# Designing an antibody Fv against a helix-turn-helix regulator

The target is a helix-turn-helix transcriptional regulator from a Euryarchaeota archaeon, or possibly one domain of it.

Target sequence: MGSTPVEPPVPIVPFKNCPIATSLGVLGRKWSLLIIRDIGWKRADRFNALLRTIPGLTPRMLALRLSELEDADMIHRVETHNSPKLVRWALTKKGEDIMPVLMRLVAFGSRWFPERIFEDERPRTLAEIYPENGGNHPWITGAPD

Starting Fv, with each chain numbered sequentially: VH: EVQLQQSGAELVKPGASVKLSCTASGFSVSDLYMHWVKQRPEKGLEWIGRIYPGLGLLKYDPKFQDKATITADTSSNTAYLQLSSLTSEDTAVYYCAGEKELDLAYWGQGTTLTVSS VL: DIQMTQSPASLSASVGETVTITCRASGNIFSQLAWYQQKQGKSPQLLVYNADSLEDGVPSRFSGSGSGTQYSLKINSLQPEDFGSYYCQHVFVTPYTFGGGTKLEIK

Every structure and binding outcome here is a computed prediction, not a measurement.

## The aromatic patch around F47

Round 1 makes H:Y52K and L:F30Y (H: and L: mark the binder's heavy and light chains, and target residues have no prefix). The pair is predicted to enhance affinity and becomes the best design so far. In CDR-L1, L:Y30 rests against F47 and N48 just as the phenylalanine does. In CDR-H2, a tyrosine that only grazes R29 becomes a lysine, putting two positive charges close together. Neither change offers an obvious reason for the gain.

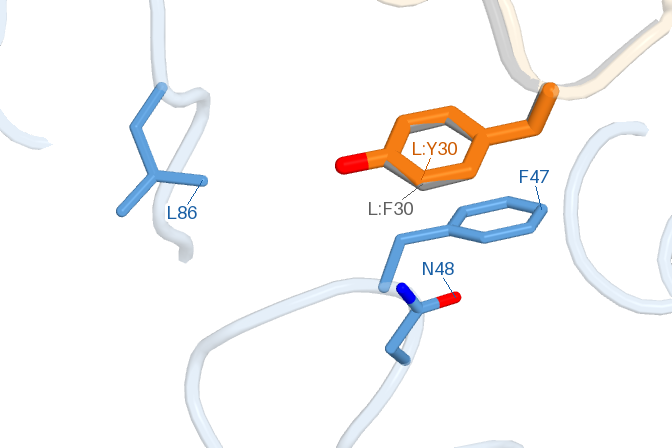
L:F30Y beside F47 and N48, with the old side chain in gray, the new one in orange and target residues in blue. Only one of the repeated predictions is pictured each time, with dashes for its possible hydrogen bonds; the text follows the consensus of the predictions, so the two can differ.

Round 2 combines L:N50R and L:F92G. This variant has far lower predicted affinity than the best design so far, and the model cannot place it on the target with confidence. Before the edits, L:N50 in CDR-L2 lies against R60, while L:F92 in CDR-L3 nestles among F47, V87 and W89. Arginine could repel R60, and glycine removes a ring well suited to that hydrophobic patch. Either could be responsible, and both are dropped.

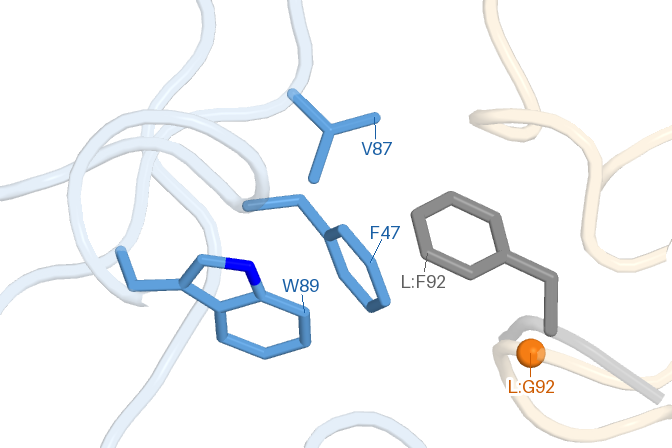
L:F92G with F47, V87 and W89.

## The helix from R60 to D71

Round 3 tries H:Y33H with H:D103W. In this model, they appear to leave the binder far worse at binding the target, and neither is kept. H:Y33 in CDR-H1 packs against D71 and hydrogen-bonds to it, whereas the shorter histidine makes no lasting contact. H:D103 in CDR-H3 forms a salt bridge with R60, which tryptophan only brushes. L:V93 picks up V87 and H:L57 loses A72. The likely cost is the loss of polar partners for charged residues at both ends of this helix.

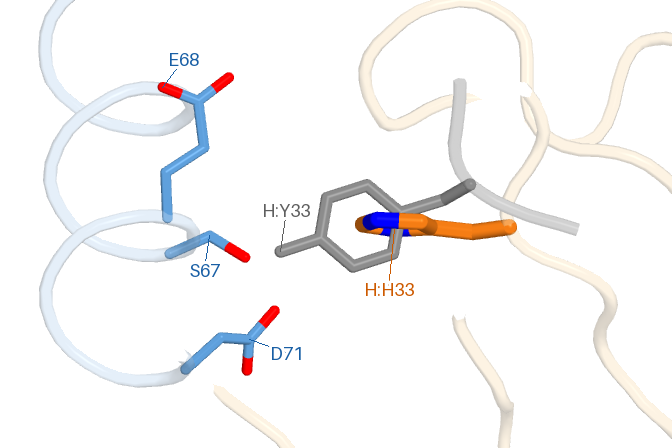
H:Y33H near S67, E68 and D71.

Round 4 makes L:Y96T in CDR-L3, a change predicted to be neutral for affinity. The tyrosine only just reaches S67, and the smaller threonine has no consistent contact with the target. The best design so far stays as it is.

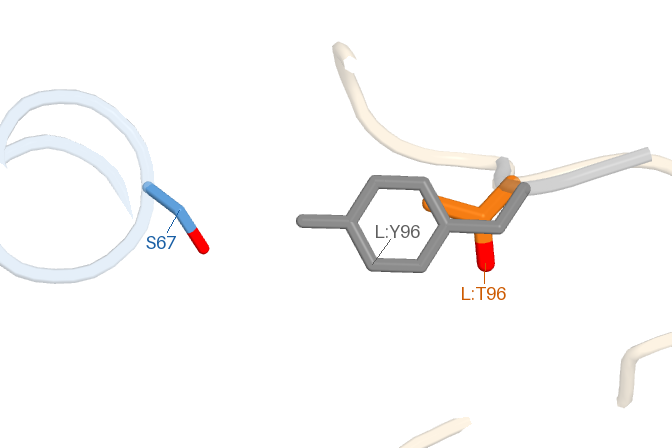
L:Y96T near S67.

Round 5 tries L:Y96L, and predicted affinity is again similar to that of the best design so far. Leucine also lets go of S67. Since a small polar residue and an aliphatic one both stand in for the ring, that faint contact probably contributes little. L:Y96 remains.

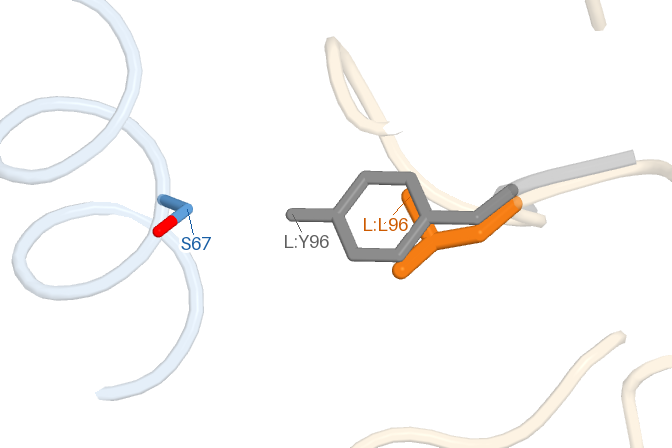
L:Y96L near S67.

Round 6 pairs H:L32P with L:Q32L. The modelled binder comes out better at binding the target, and both edits carry forward. In CDR-L1, leucine gives up the glutamine's hydrogen bond to R60 but still packs against R60 and A63. That may suit a surface made of an alanine methyl and the hydrocarbon stem of an arginine.

Position H:32 has no stable target contact with either residue, although proline could stiffen CDR-H1. H:K52 also gains a salt bridge to E68. With both edits made together, the credit cannot be assigned.

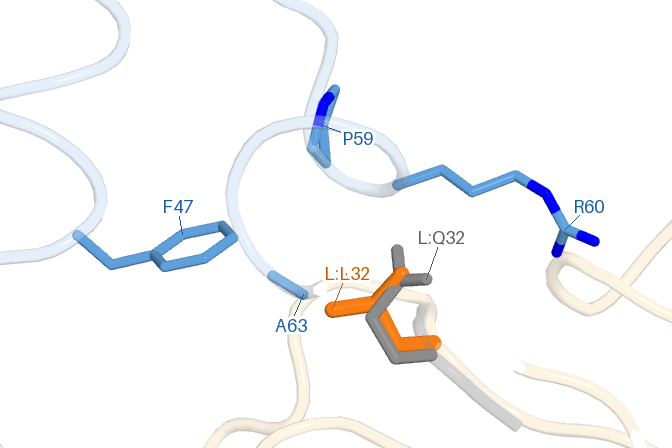
L:Q32L among F47, P59, R60 and A63.

Round 7 makes H:L102F and L:V93S, which are predicted to reduce affinity sharply and are discarded. In CDR-H3, H:L102 lies across R60, A63 and L64. Phenylalanine trades A63 for M61, and L:L32 loses A63 as well. In CDR-L3, L:V93 sits against R77 and W89, while serine retains only a glancing contact with R77. A bulky ring may fit the helix poorly, serine may leave too little hydrophobic surface, or both may matter.

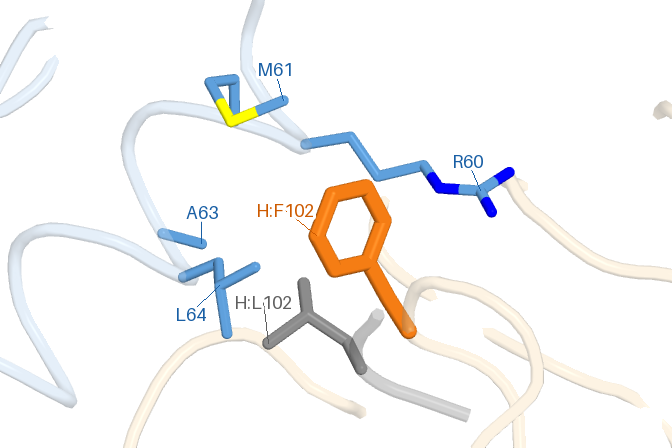
H:L102F against R60, M61, A63 and L64.

## The heavy-chain rim

Round 8 makes H:L57F in CDR-H2, and the variant's predicted affinity is about the same as that of the best design so far. Phenylalanine keeps the leucine's contacts with D71 and A72 and extends to V26, while H:K59 loses its packing against D71. There seems to be room for a ring here but no net reward, so leucine stays.

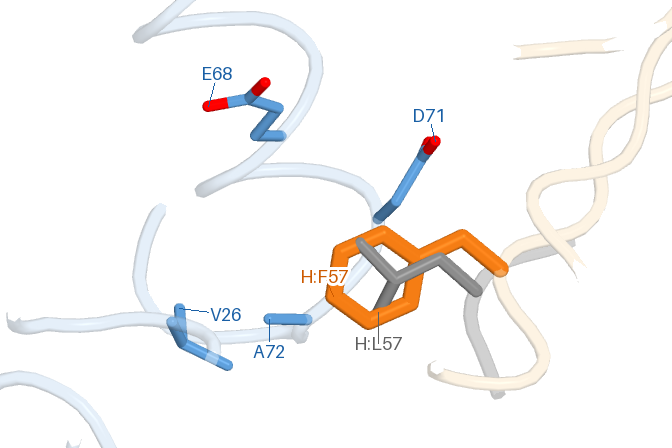
H:L57F with V26, E68, D71 and A72.

Round 9 tries H:S30A in CDR-H1. In this model, it leaves the binder no better or worse at binding the target, and it is not adopted. Neither serine nor alanine keeps in touch with the target, so removing the hydroxyl has little to disturb.

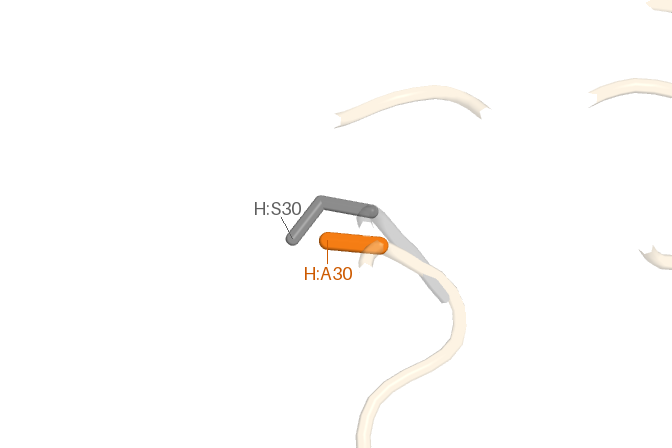
H:S30A, with no target residue close enough to be drawn.

## CDR-L3 and the strands at R77 and W89

Round 10 combines H:Y33W and L:V93F, a pair predicted to cut affinity substantially. Tryptophan still packs against D71 but lacks the tyrosine's hydrogen bond. L:F93 keeps R77 and swaps W89 for V87, while neighboring L:F92 loses V87, as though the rings compete for space. The salt bridge from H:K52 to E68 also disappears. Lost polar bonding and crowding are both plausible causes, and neither edit is kept.

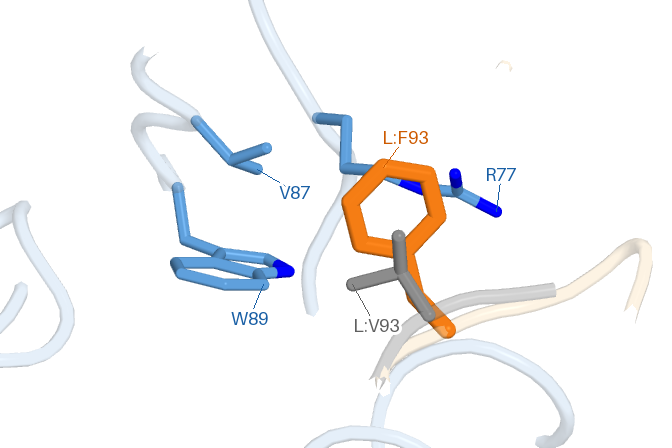
L:V93F beside R77, V87 and W89.

Round 11 makes L:T94Y. The variant has lower predicted affinity than the best design so far and is set aside. L:T94 hydrogen-bonds to R77 through both its backbone and its side chain. Tyrosine keeps the backbone bond and packs against E70 and R77, but the side-chain bond goes, as does the contact between L:L32 and A63. A short, well-placed hydroxyl seems to be worth more here than extra surface.

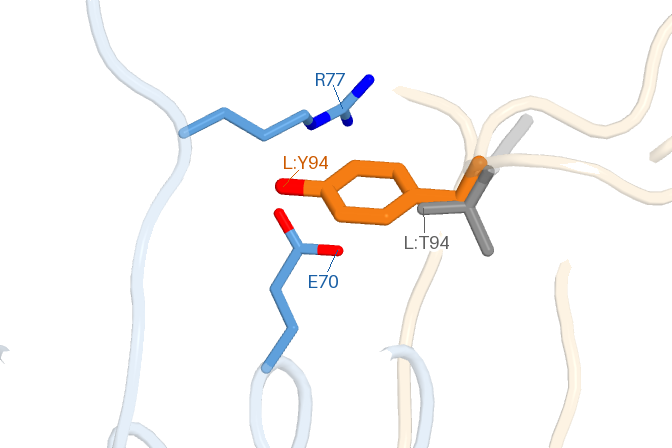
L:T94Y with E70 and R77.

## CDR-L1 and the R60 region

Round 12 tries L:L32D. In this model, the binder becomes far worse at binding the target, and no reliable bound arrangement emerges. Aspartate might look like a natural partner for R60, but the leucine it replaces packs against both R60 and A63. Glutamine and leucine each manage that packing, so a short, charged side chain may be too costly to bury in the same spot. L:L32 stays.

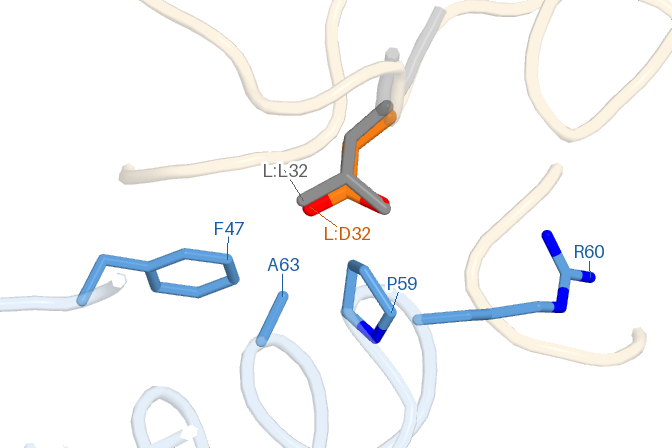
L:L32D laid onto the earlier design's pose, with F47, P59, R60 and A63.

Round 13 makes H:E101D and L:Y30N, together predicted to be an affinity-reducing change. In CDR-H3, aspartate preserves the glutamate's salt bridge with R60 but loses its packing against R60 and L64. L:N30 still meets F47 but no longer N48. Although H:L57 gains a contact with E68, both smaller side chains cover less of the target, which may explain the decline. Neither carries forward.

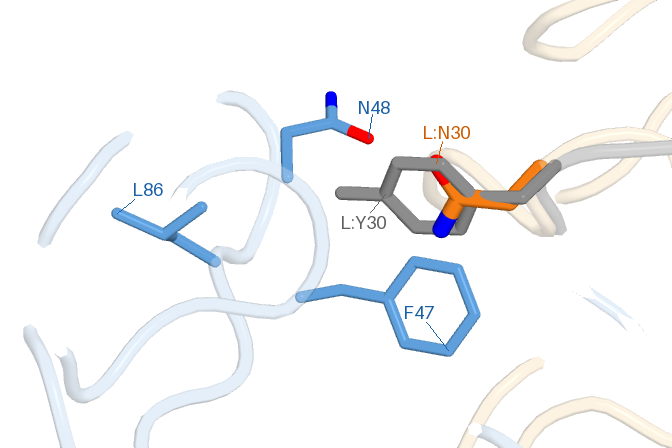
L:Y30N near F47 and N48.

Round 14 makes L:Y30F, restoring the starting residue, and predicted affinity is similar to that of the best design so far. Both rings lie against F47 and N48. Elsewhere, H:L57 gains E68 and H:Y33 loses its packing against D71. L:Y30 is retained, but its hydroxyl appears dispensable. This hints that H:Y52K mattered more in round 1, though the surrounding design has since changed.

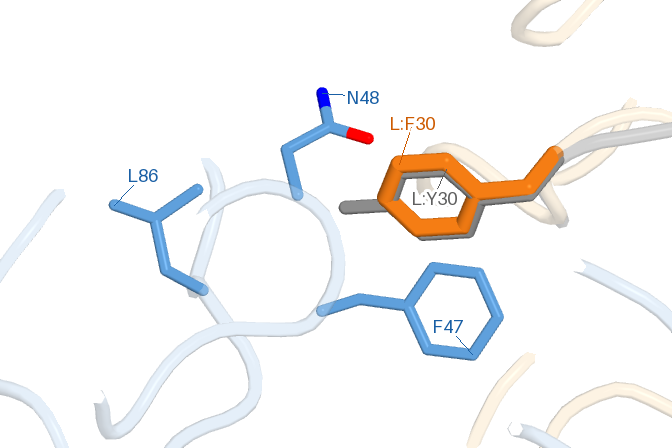
L:Y30F near F47 and N48.

## The heavy chain at D71

Round 15 makes H:Y33R. In this model, it appears to leave the binder better at binding the target, and it becomes the best design so far. Where tyrosine offers D71 packing and a neutral hydrogen bond, arginine forms a salt bridge and also hydrogen-bonds to S67. H:E101 gains a backbone hydrogen bond to R60, while H:K52 loses its bridge to E68.

A long, positively charged donor plausibly suits this acidic stretch of helix. That fits the histidine and tryptophan variants, neither of which bonds to D71, although each came with a second edit.

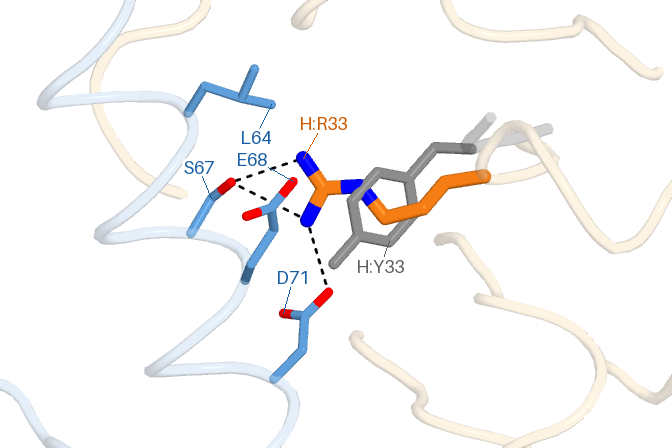
H:Y33R with L64, S67, E68 and D71.

Round 16 makes H:R50G in CDR-H2, which is predicted to cause a large drop in affinity and is not kept. H:R50 forms a salt bridge with D71, and glycine has no side chain to replace it. Farther away, R60 loses its backbone hydrogen bond with H:E101 and its packing with framework residue L:Y49. New contacts from H:K59 to E70 and from L:Y30 to N48 do not compensate. Even with H:R33 present, H:R50 seems important, perhaps for positioning the whole Fv.

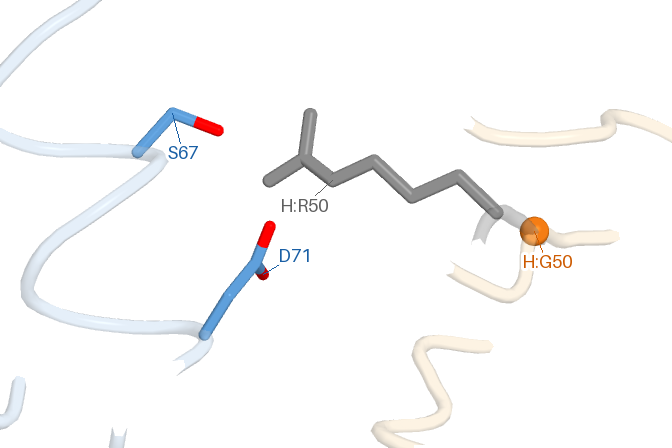
H:R50G near S67 and D71.

## What this target wants from a binder

The best design overall comes from round 15 and carries H:L32P, H:Y33R, H:Y52K, L:F30Y and L:Q32L. Its interface is modelled with confidence, and its predicted binding is far better than the starting design's.

Final sequence: VH: EVQLQQSGAELVKPGASVKLSCTASGFSVSDPRMHWVKQRPEKGLEWIGRIKPGLGLLKYDPKFQDKATITADTSSNTAYLQLSSLTSEDTAVYYCAGEKELDLAYWGQGTTLTVSS VL: DIQMTQSPASLSASVGETVTITCRASGNIYSLLAWYQQKQGKSPQLLVYNADSLEDGVPSRFSGSGSGTQYSLKINSLQPEDFGSYYCQHVFVTPYTFGGGTKLEIK

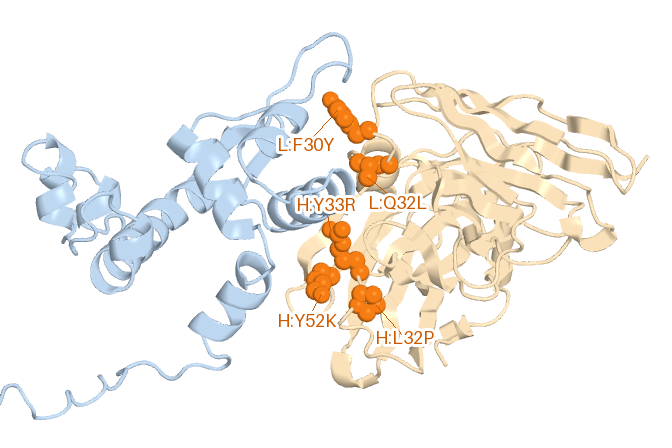
The whole final complex, with the target in pale blue, the binder in pale orange and side chains that differ from the start as orange spheres.

The predictions favor complementary charges at both ends of the target's R60 to D71 helix. D71 is best served by arginines at H:33 and H:50, with single edits supporting each. R60 pairs with acidic H:E101 and H:D103, while H:L102 and L:L32 provide aliphatic packing around A63, with H:L102 also reaching L64. The evidence for those CDR-H3 residues is less direct, since they were only changed alongside other edits.

On the light-chain side, the favored designs keep aromatic rings at L:30 and L:92 against F47, a compact valine at L:93 beside W89, and threonine at L:94 to hydrogen-bond with R77. Positions H:30, H:57 and L:96 tolerate the substitutions tried with no predicted gain.

The predictions argue against removing H:R50, putting aspartate at L:32 or trading the hydrogen bond of L:T94 for bulk. Paired edits also suggest caution about stripping L:F92, placing a positive charge at L:50 beside R60, or fitting larger rings into H:102 and L:93.